User: The target is a bacterial two-component system response regulator.

Target sequence: MITAKILIVEDEPAIADNLAALLTAKGHKAATCCEGAEGVERARKENFDLILLDVMLPRMSGFDVCKMLRSDPKTTKIKIIMVTGLGRMGDVEEAFRAGADDYLIKPFDSARLFKKIEKVLATP

Starting nanobody, numbered sequentially: EVQLVESGGGLVQAGESLRLSCAASGSMSGVFLMGWYRQPPGKQREGVAAIARLDNIAYAESVKGRFAISKANAKNTVYLQMNSLRPEDTAVYYCKVSTRDVDYWGQGTQVTVSS

The predicted pose of the binder on its target:
Amino acid sequence: MITAKILIVEDEPAIADNLAALLTAKGHKAATCCEGAEGVERARKENFDLILLDVMLPRMSGFDVCKMLRSDPKTTKIKIIMVTGLGRMGDVEEAFRAGADDYLIKPFDSARLFKKIEKVLATP
Amino acid sequence: EVQLVESGGGLVQAGESLRLSCAASGSMSGVFLMGWYRQPPGKQREGVAAIARLDNIAYAESVKGRFAISKANAKNTVYLQMNSLRPEDTAVYYCKVSTRDVDYWGQGTQVTVSS
């Protein structure tokens, strides 16, 4: 079982807190932030293995955050799972073109979340 | 430089099925998506189905439940099983393989569904 340091970028505090609790219960270290720009800054300054990145963020979309992380040598190798309420083909294509490693559609249960995390962390 | 060979198109009656295949050759380095797009007569090209990294699958709403995309990794081949075909599914169907820098398109295969 792989354990990791995970940053959650999510503007709704209740959602972020629930995700952090789930990850902590599974043995991961979780941090949260509510804005995309803060997420980018923290990823540059701290050592994260994985970012759970909501698409719908104020001022900066999750797609833009993902592109920024991939363009910076300090953060380009961090695993990114994009989280969204929409599963349309165009949204999936945009997520992966932005550089996401995986994609998770809300709503999801904890089993689906952990399967995605394990799969992404096991991928070189 | 990915080359795509499509097959399986044709003329069918409404309610029937077709299976499209797309074999990719060349370097698959950096590929994040293989998928099917279609251009109905007089309309813009639209997405139909795609398989992305880690087997993430997405469908256009109009084909969910009727179409199924799959792949054979050993052959670098993607398939589109099209069931319960309707006249509005009539289109040229294109295979696409995407990297972050370049999209590769097949030549297209005609699917015609008569009422």
């Amino acid at each position: 079982m792989i354990t990791a340091k995970i940053l959650i970028v999510e503007d709704e505090p209740a959602i972020a807190d629930n995700l952090a609790a789930l990850l902590t219960a599974k043995g991961h270290k979780a941090a949260t932030c509510c804005e995309g720009a803060e997420g980018v800054e923290r990823a540059r300054k701290e050592n994260f293995d994985l970012i759970l990145l909501d698409v719908m963020l104020p001022r900066m979309s999750g797609f833009d955050v993902c592109k920024m992380l991939r363009s910076d040598p300090k953060t380009t190798k961090i695993k990114i799972i994009m989280v969204t309420g929409l599963g349309r083909m165009g949204d999936v294509e945009e997520a992966f073109r932005a550089g996401a490693d995986d994609y998770l559609i809300k709503p999801f249960d904890s089993a689906r979340l952990f399967k995605k995390i394990e799969k992404v962390l096991a991928t070189p | 430089e990915v080359q795509l060979v499509e097959s399986g198109g044709g003329l069918v009656q409404a309610g029937e099925s077709l299976r499209l295949s797309c074999a990719a050759s060349g370097s698959m380095s950096g590929v994040f998506l293989m998928g099917w797009y279609r251009q109905p007569p007089g309309k813009q090209r639209e997405g139909v189905a795609a398989i992305a990294r880690l087997d993430n699958i997405a469908y256009a709403e109009s084909v969910k439940g009727r179409f199924a995309i799959s792949k054979a990794n050993a052959k670098n081949t993607v398939y589109l099983q099209m069931n319960s075909l309707r006249p509005e599914d009539t289109a040229v169907y294109y295979c696409k393989v995407s990297t972050r820098d370049v999209d590769y398109w097949g030549q297209g295969t005609q699917v015609t569904v008569s009422s």

Reply: All structures and binding outcomes here are computational estimates, with none measured.

User: What do L33R and L54Q do to the nanobody?

Reply: They are expected to reduce affinity sharply. Binder Leu33 lies against target Glu93, while Leu54 touches target Asp102 and Lys119. Polar replacements may spoil that packing, but the variant has no reliable pose to inspect.

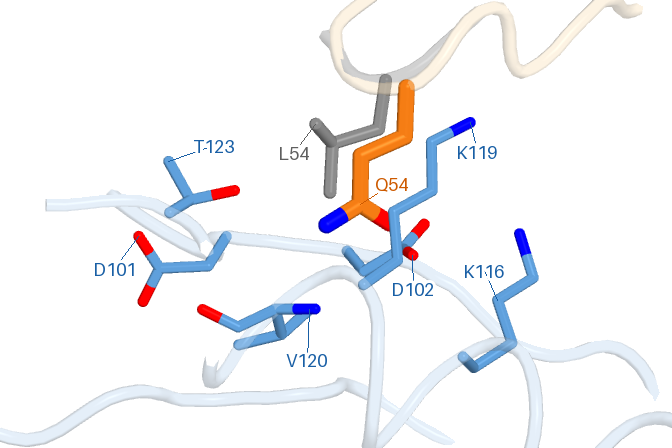
L54Q is overlaid on the earlier pose near target Asp102 and Lys119, with old side chains gray, new ones orange and target residues blue. Throughout, dashed lines are the polar contacts of just the one model drawn; the discussion ignores those that don't recur across predictions.

User: What about R53N with D55Y?

Reply: This pair is expected to reduce affinity. Binder position 53 trades its salt bridge with target Asp101 for a hydrogen bond to that residue's backbone. The new Tyr55 reaches target Lys119, but neighbouring Leu54 loses its contacts, probably a poor exchange.

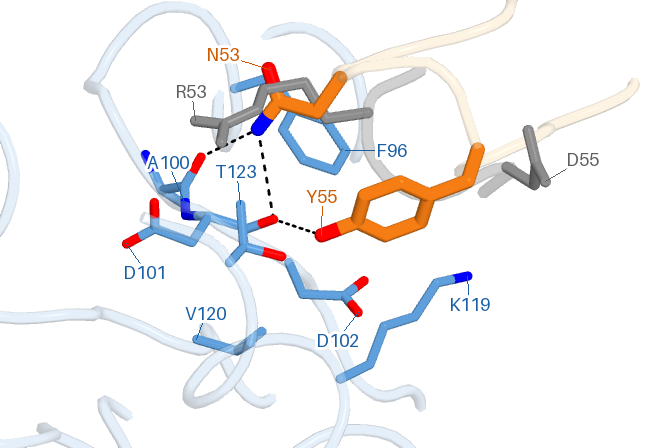
R53N and D55Y are shown with target Phe96, Asp101 and Lys119.

User: And R53V with S98E?

Reply: A large reduction in affinity is expected. No dependable pose emerges, but valine cannot keep binder Arg53's salt bridge, and glutamate puts negative charge where Ser98 grazes target Glu93 and Arg97.

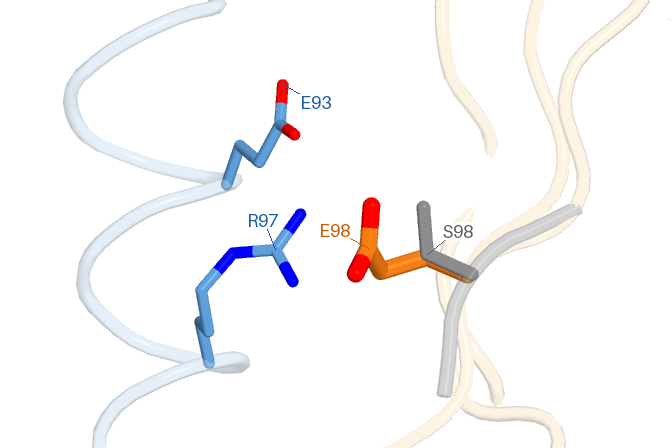
S98E is overlaid on the earlier pose beside target Glu93 and Arg97.

User: How do G30N, V31A and A52F fare?

Reply: They are expected to enhance affinity greatly, making this variant the incumbent. Binder Ala52 touches only target Phe96, whereas phenylalanine spans Val92, Glu93 and Phe96, plausibly filling space along that helix. Binder Arg100 also gains contacts. Positions 30 and 31 make no steady contact before or after, so Phe52 is the likeliest contributor, though it is not isolated.

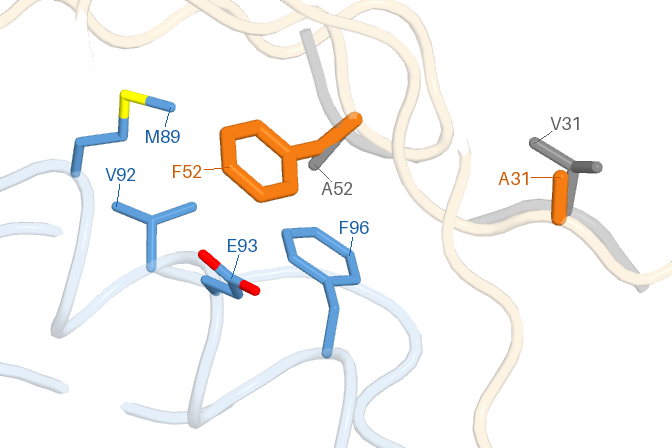
A52F and V31A are shown with target Val92, Glu93 and Phe96.

User: What if F32W, A50Y and R100N are added?

Reply: Expect greatly reduced affinity. Binder Trp32 and Tyr50 both gain contact with target Glu93, but Asn100 gives up arginine's contacts with target Arg70 and the stretch from Arg97 to Gly99. Binder Tyr37 also loses target Met89, perhaps crowded out by Tyr50.

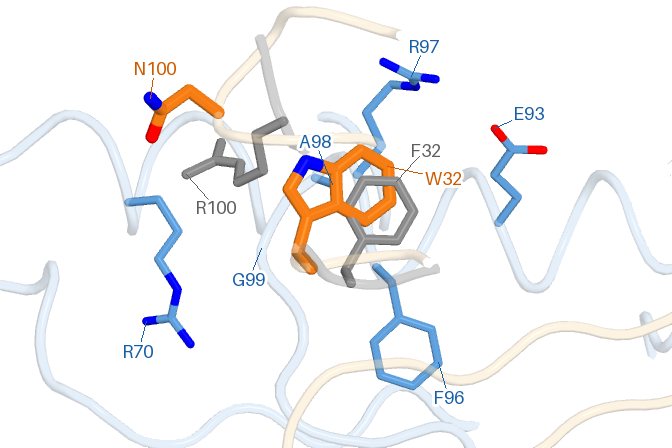
F32W and R100N appear with target Arg70, Glu93, Phe96 and Arg97.

User: How about N56Y and V102R?

Reply: These swaps are expected to enhance affinity, and both join the incumbent. Binder position 56 exchanges hydrogen bonds to target Asp102 and Lys116 for packing against Val92, Phe96 and Tyr103. Covering that hydrophobic patch may be worth more than the polar bonds. Like the valine it replaces, binder Arg102 has no lasting target contact.

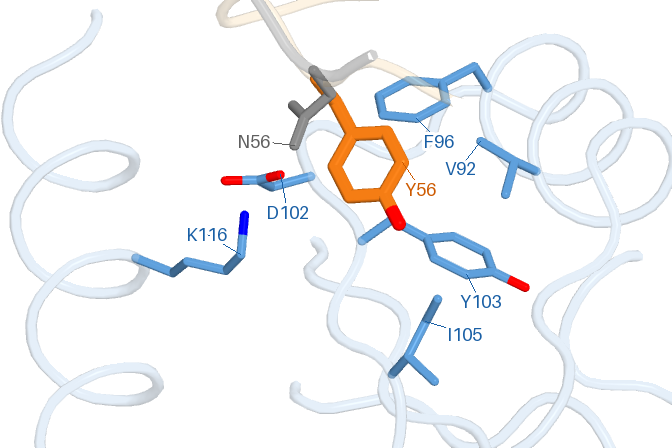
N56Y is shown among target Val92, Phe96, Asp102, Tyr103 and Lys116.

User: What follows from F52Y, L54E, Y59A and K96N?

Reply: They are expected to reduce affinity severely, and the pose is uncertain. Binder Lys96 can no longer form its salt bridge with target Glu93, and Glu54 brings an acid near target Asp102. Either could hurt, but the four swaps cannot be separated.

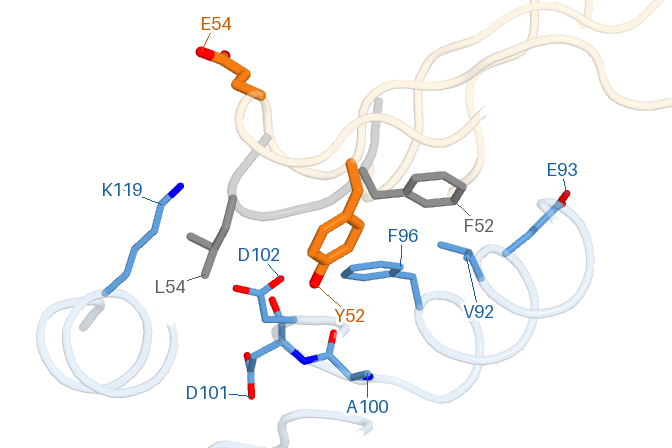
F52Y and L54E are overlaid on the earlier pose near target Glu93, Phe96 and Asp102.

User: And F32W, S98G, R100T and D101G?

Reply: Enhanced affinity is expected, so this becomes the incumbent. Binder Trp32 keeps phenylalanine's contacts with target Phe96 and Arg97 and adds Glu93. Gly98 loses serine's hydrogen bond to target Arg97, and none of the three swapped CDR3 residues holds the target. Elsewhere, binder Tyr37 packs against target Glu93, and Arg53 hydrogen-bonds to the target backbone at Phe96 and Ala100. F32W also appears in an earlier losing variant, so its value may depend on the accompanying swaps.

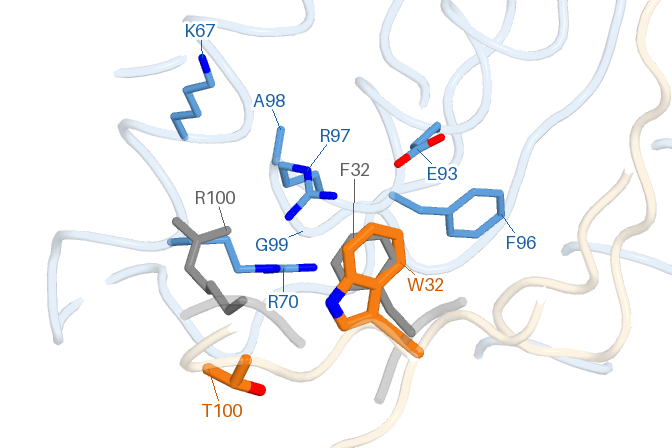
F32W and R100T are shown with target Arg70, Glu93, Phe96 and Arg97.

User: What do R53Q and K96S do?

Reply: Together they are expected to reduce affinity. Binder Gln53 still touches target Phe96 but lacks arginine's backbone hydrogen bonds, and Ser96 drops the salt bridge to target Glu93. Removing lysine's positive charge from beside target Arg97 apparently does not compensate.

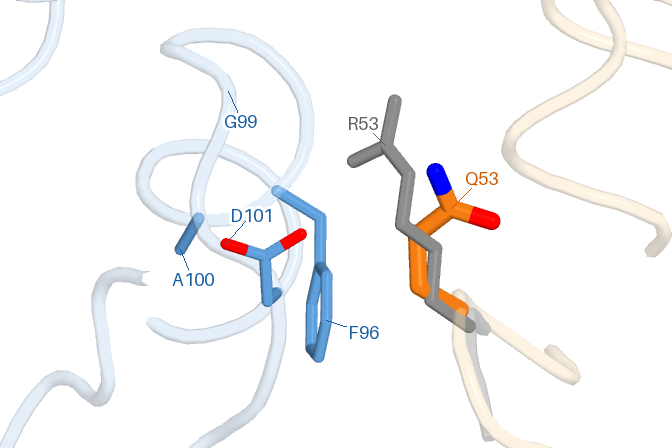
R53Q is shown beside target Phe96, Ala100 and Asp101.

User: What about F52W, Y56V, Y59F and D103S?

Reply: A steep reduction in affinity is expected, with no trustworthy pose. Binder Val56 may be too small to cover the hydrophobic patch, Trp52 may be too bulky, and Ser103 cannot preserve aspartate's salt bridge with target Arg97.

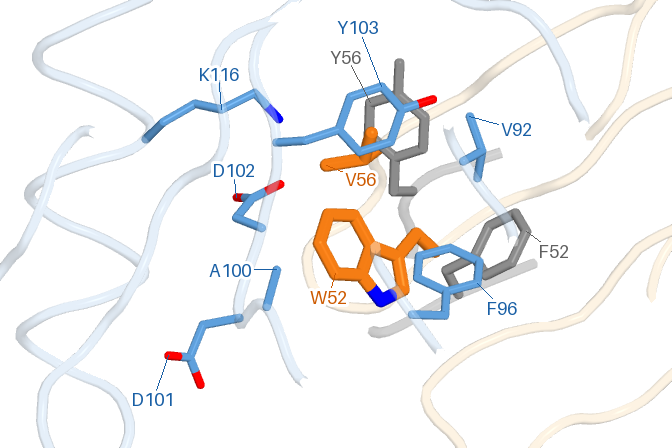
F52W and Y56V appear with target Val92, Phe96 and Tyr103.

User: How do F52L, R53G, L54R and Y59R compare?

Reply: This set is expected to reduce affinity. Binder Leu52 touches the same residues as phenylalanine, and position 59 still only brushes target Met89. However, Gly53 loses the backbone hydrogen bonds, and Arg54 replaces leucine's packing with a positive charge near target Lys119. New bonds from binder Arg54 to target Thr123 and binder Asp55 to target Lys119 seem insufficient.

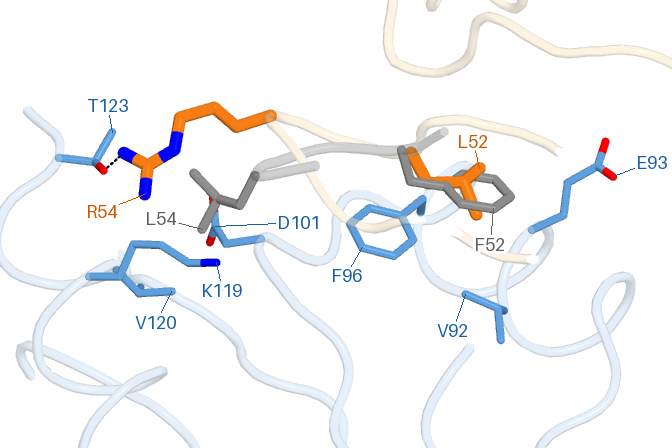
L54R and F52L are shown with target Phe96, Lys119, Val120 and Thr123.

User: And L54I, Y56R and D103Q?

Reply: They are expected to reduce affinity heavily. The pose is unresolved, leaving the cause open, but the binder trades an aromatic ring for a charge near target Phe96 and gives up the acid that pairs with target Arg97.

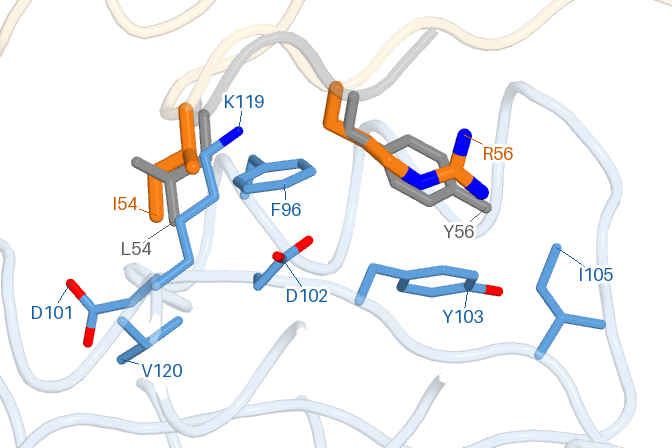
Y56R and L54I are shown near target Phe96, Tyr103 and Lys119.

User: What happens with F52Y, Y56W and D103N?

Reply: Greatly reduced affinity is expected, despite added contacts. Binder Tyr52 gains a hydrogen bond to target Glu93, while Trp56 reaches target Ile105 and bonds to the backbone of Tyr103. Against that, binder Asn103 loses the salt bridge to target Arg97, and binder Tyr37 and Ala58 each lose a packing contact. The missing charge pair or the larger rings could be responsible.

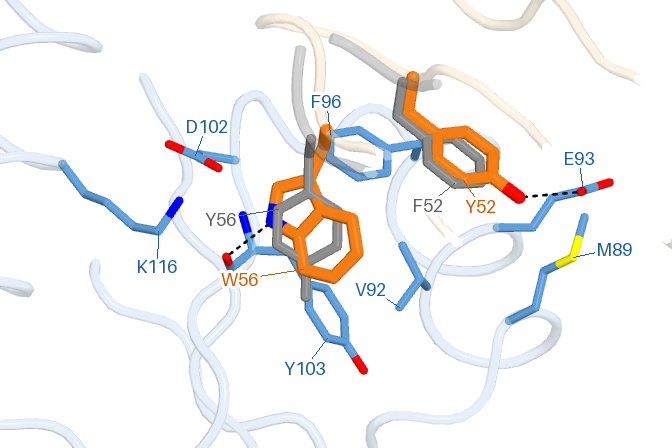
Y56W and F52Y appear with target Val92, Glu93, Phe96 and Tyr103.

User: What about A50I, F52L, A58I and D103S?

Reply: These swaps are expected to reduce affinity substantially, and no clear pose forms. Both binder alanines sit by target Met89, where isoleucines might be too large. The salt bridge to target Arg97 is again sacrificed.

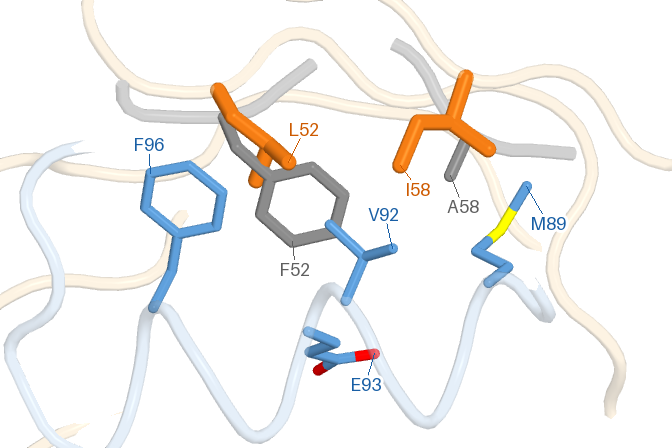
F52L and A58I are shown with target Met89, Val92 and Phe96.

User: How do N30S, W32F, R53K and Y56H fare?

Reply: The expectation is reduced affinity. Binder Phe32 loses target Glu93, and His56 loses target Val92 while gaining a hydrogen bond to the backbone of target Tyr103. Binder Lys53 swaps arginine's backbone bonds for a salt bridge to target Asp101, and position 30 stays out of contact. Thinner packing over the helix may explain the decline.

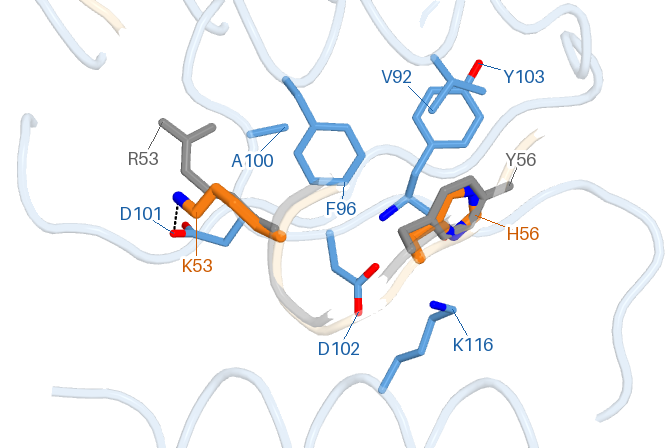
Y56H and R53K appear with target Val92, Phe96, Asp101 and Tyr103.

User: And F52W with K96D?

Reply: This pair is expected to reduce affinity drastically. Without a credible pose the reasons are tentative: binder Asp96 would turn attraction to target Glu93 into repulsion, and Trp52 may overfill its space.

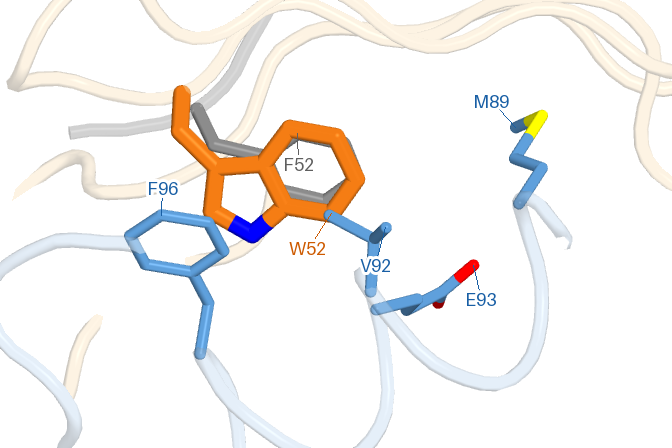
F52W is overlaid on the earlier pose beside target Val92, Glu93 and Phe96.

User: Which design is best overall?

Reply: The incumbent carrying G30N, V31A, F32W, A52F, N56Y, S98G, R100T, D101G and V102R is expected to have greatly enhanced affinity over the start, with a confidently predicted interface.

Its sequence is: EVQLVESGGGLVQAGESLRLSCAASGSMSNAWLMGWYRQPPGKQREGVAAIFRLDYIAYAESVKGRFAISKANAKNTVYLQMNSLRPEDTAVYYCKVGTTGRDYWGQGTQVTVSS

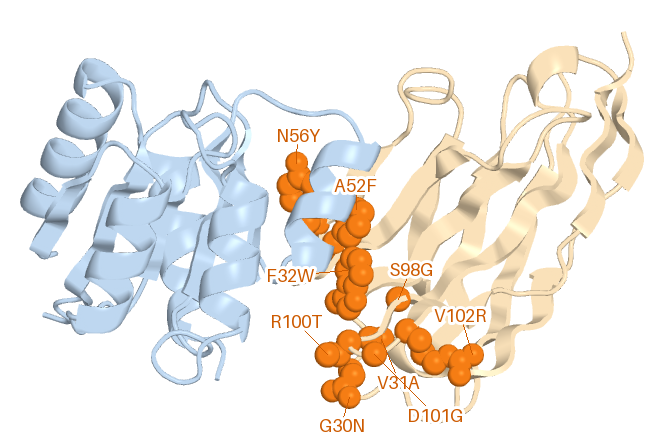
The final complex shows the target in pale blue, the binder in pale orange and the changed side chains as orange spheres.

User: What does this target want from a binder?

Reply: The predictions favor aromatic cover around target Phe96, supplied by binder Trp32, Phe52 and Tyr56. They also favor keeping two salt bridges, binder Lys96 to target Glu93 and binder Asp103 to target Arg97. Binder Arg53 supplies hydrogen bonds to the target backbone, Leu54 packs against target Lys119 and Val120, and Leu33 and Tyr37 meet target Glu93.

They disfavor removing those salt bridges, replacing binder Arg53 or Leu54, enlarging the rings at binder positions 52 and 56, and putting bulk in place of binder Ala50 or Ala58 near target Met89. Because every variant combines swaps, these preferences for individual positions remain inferences.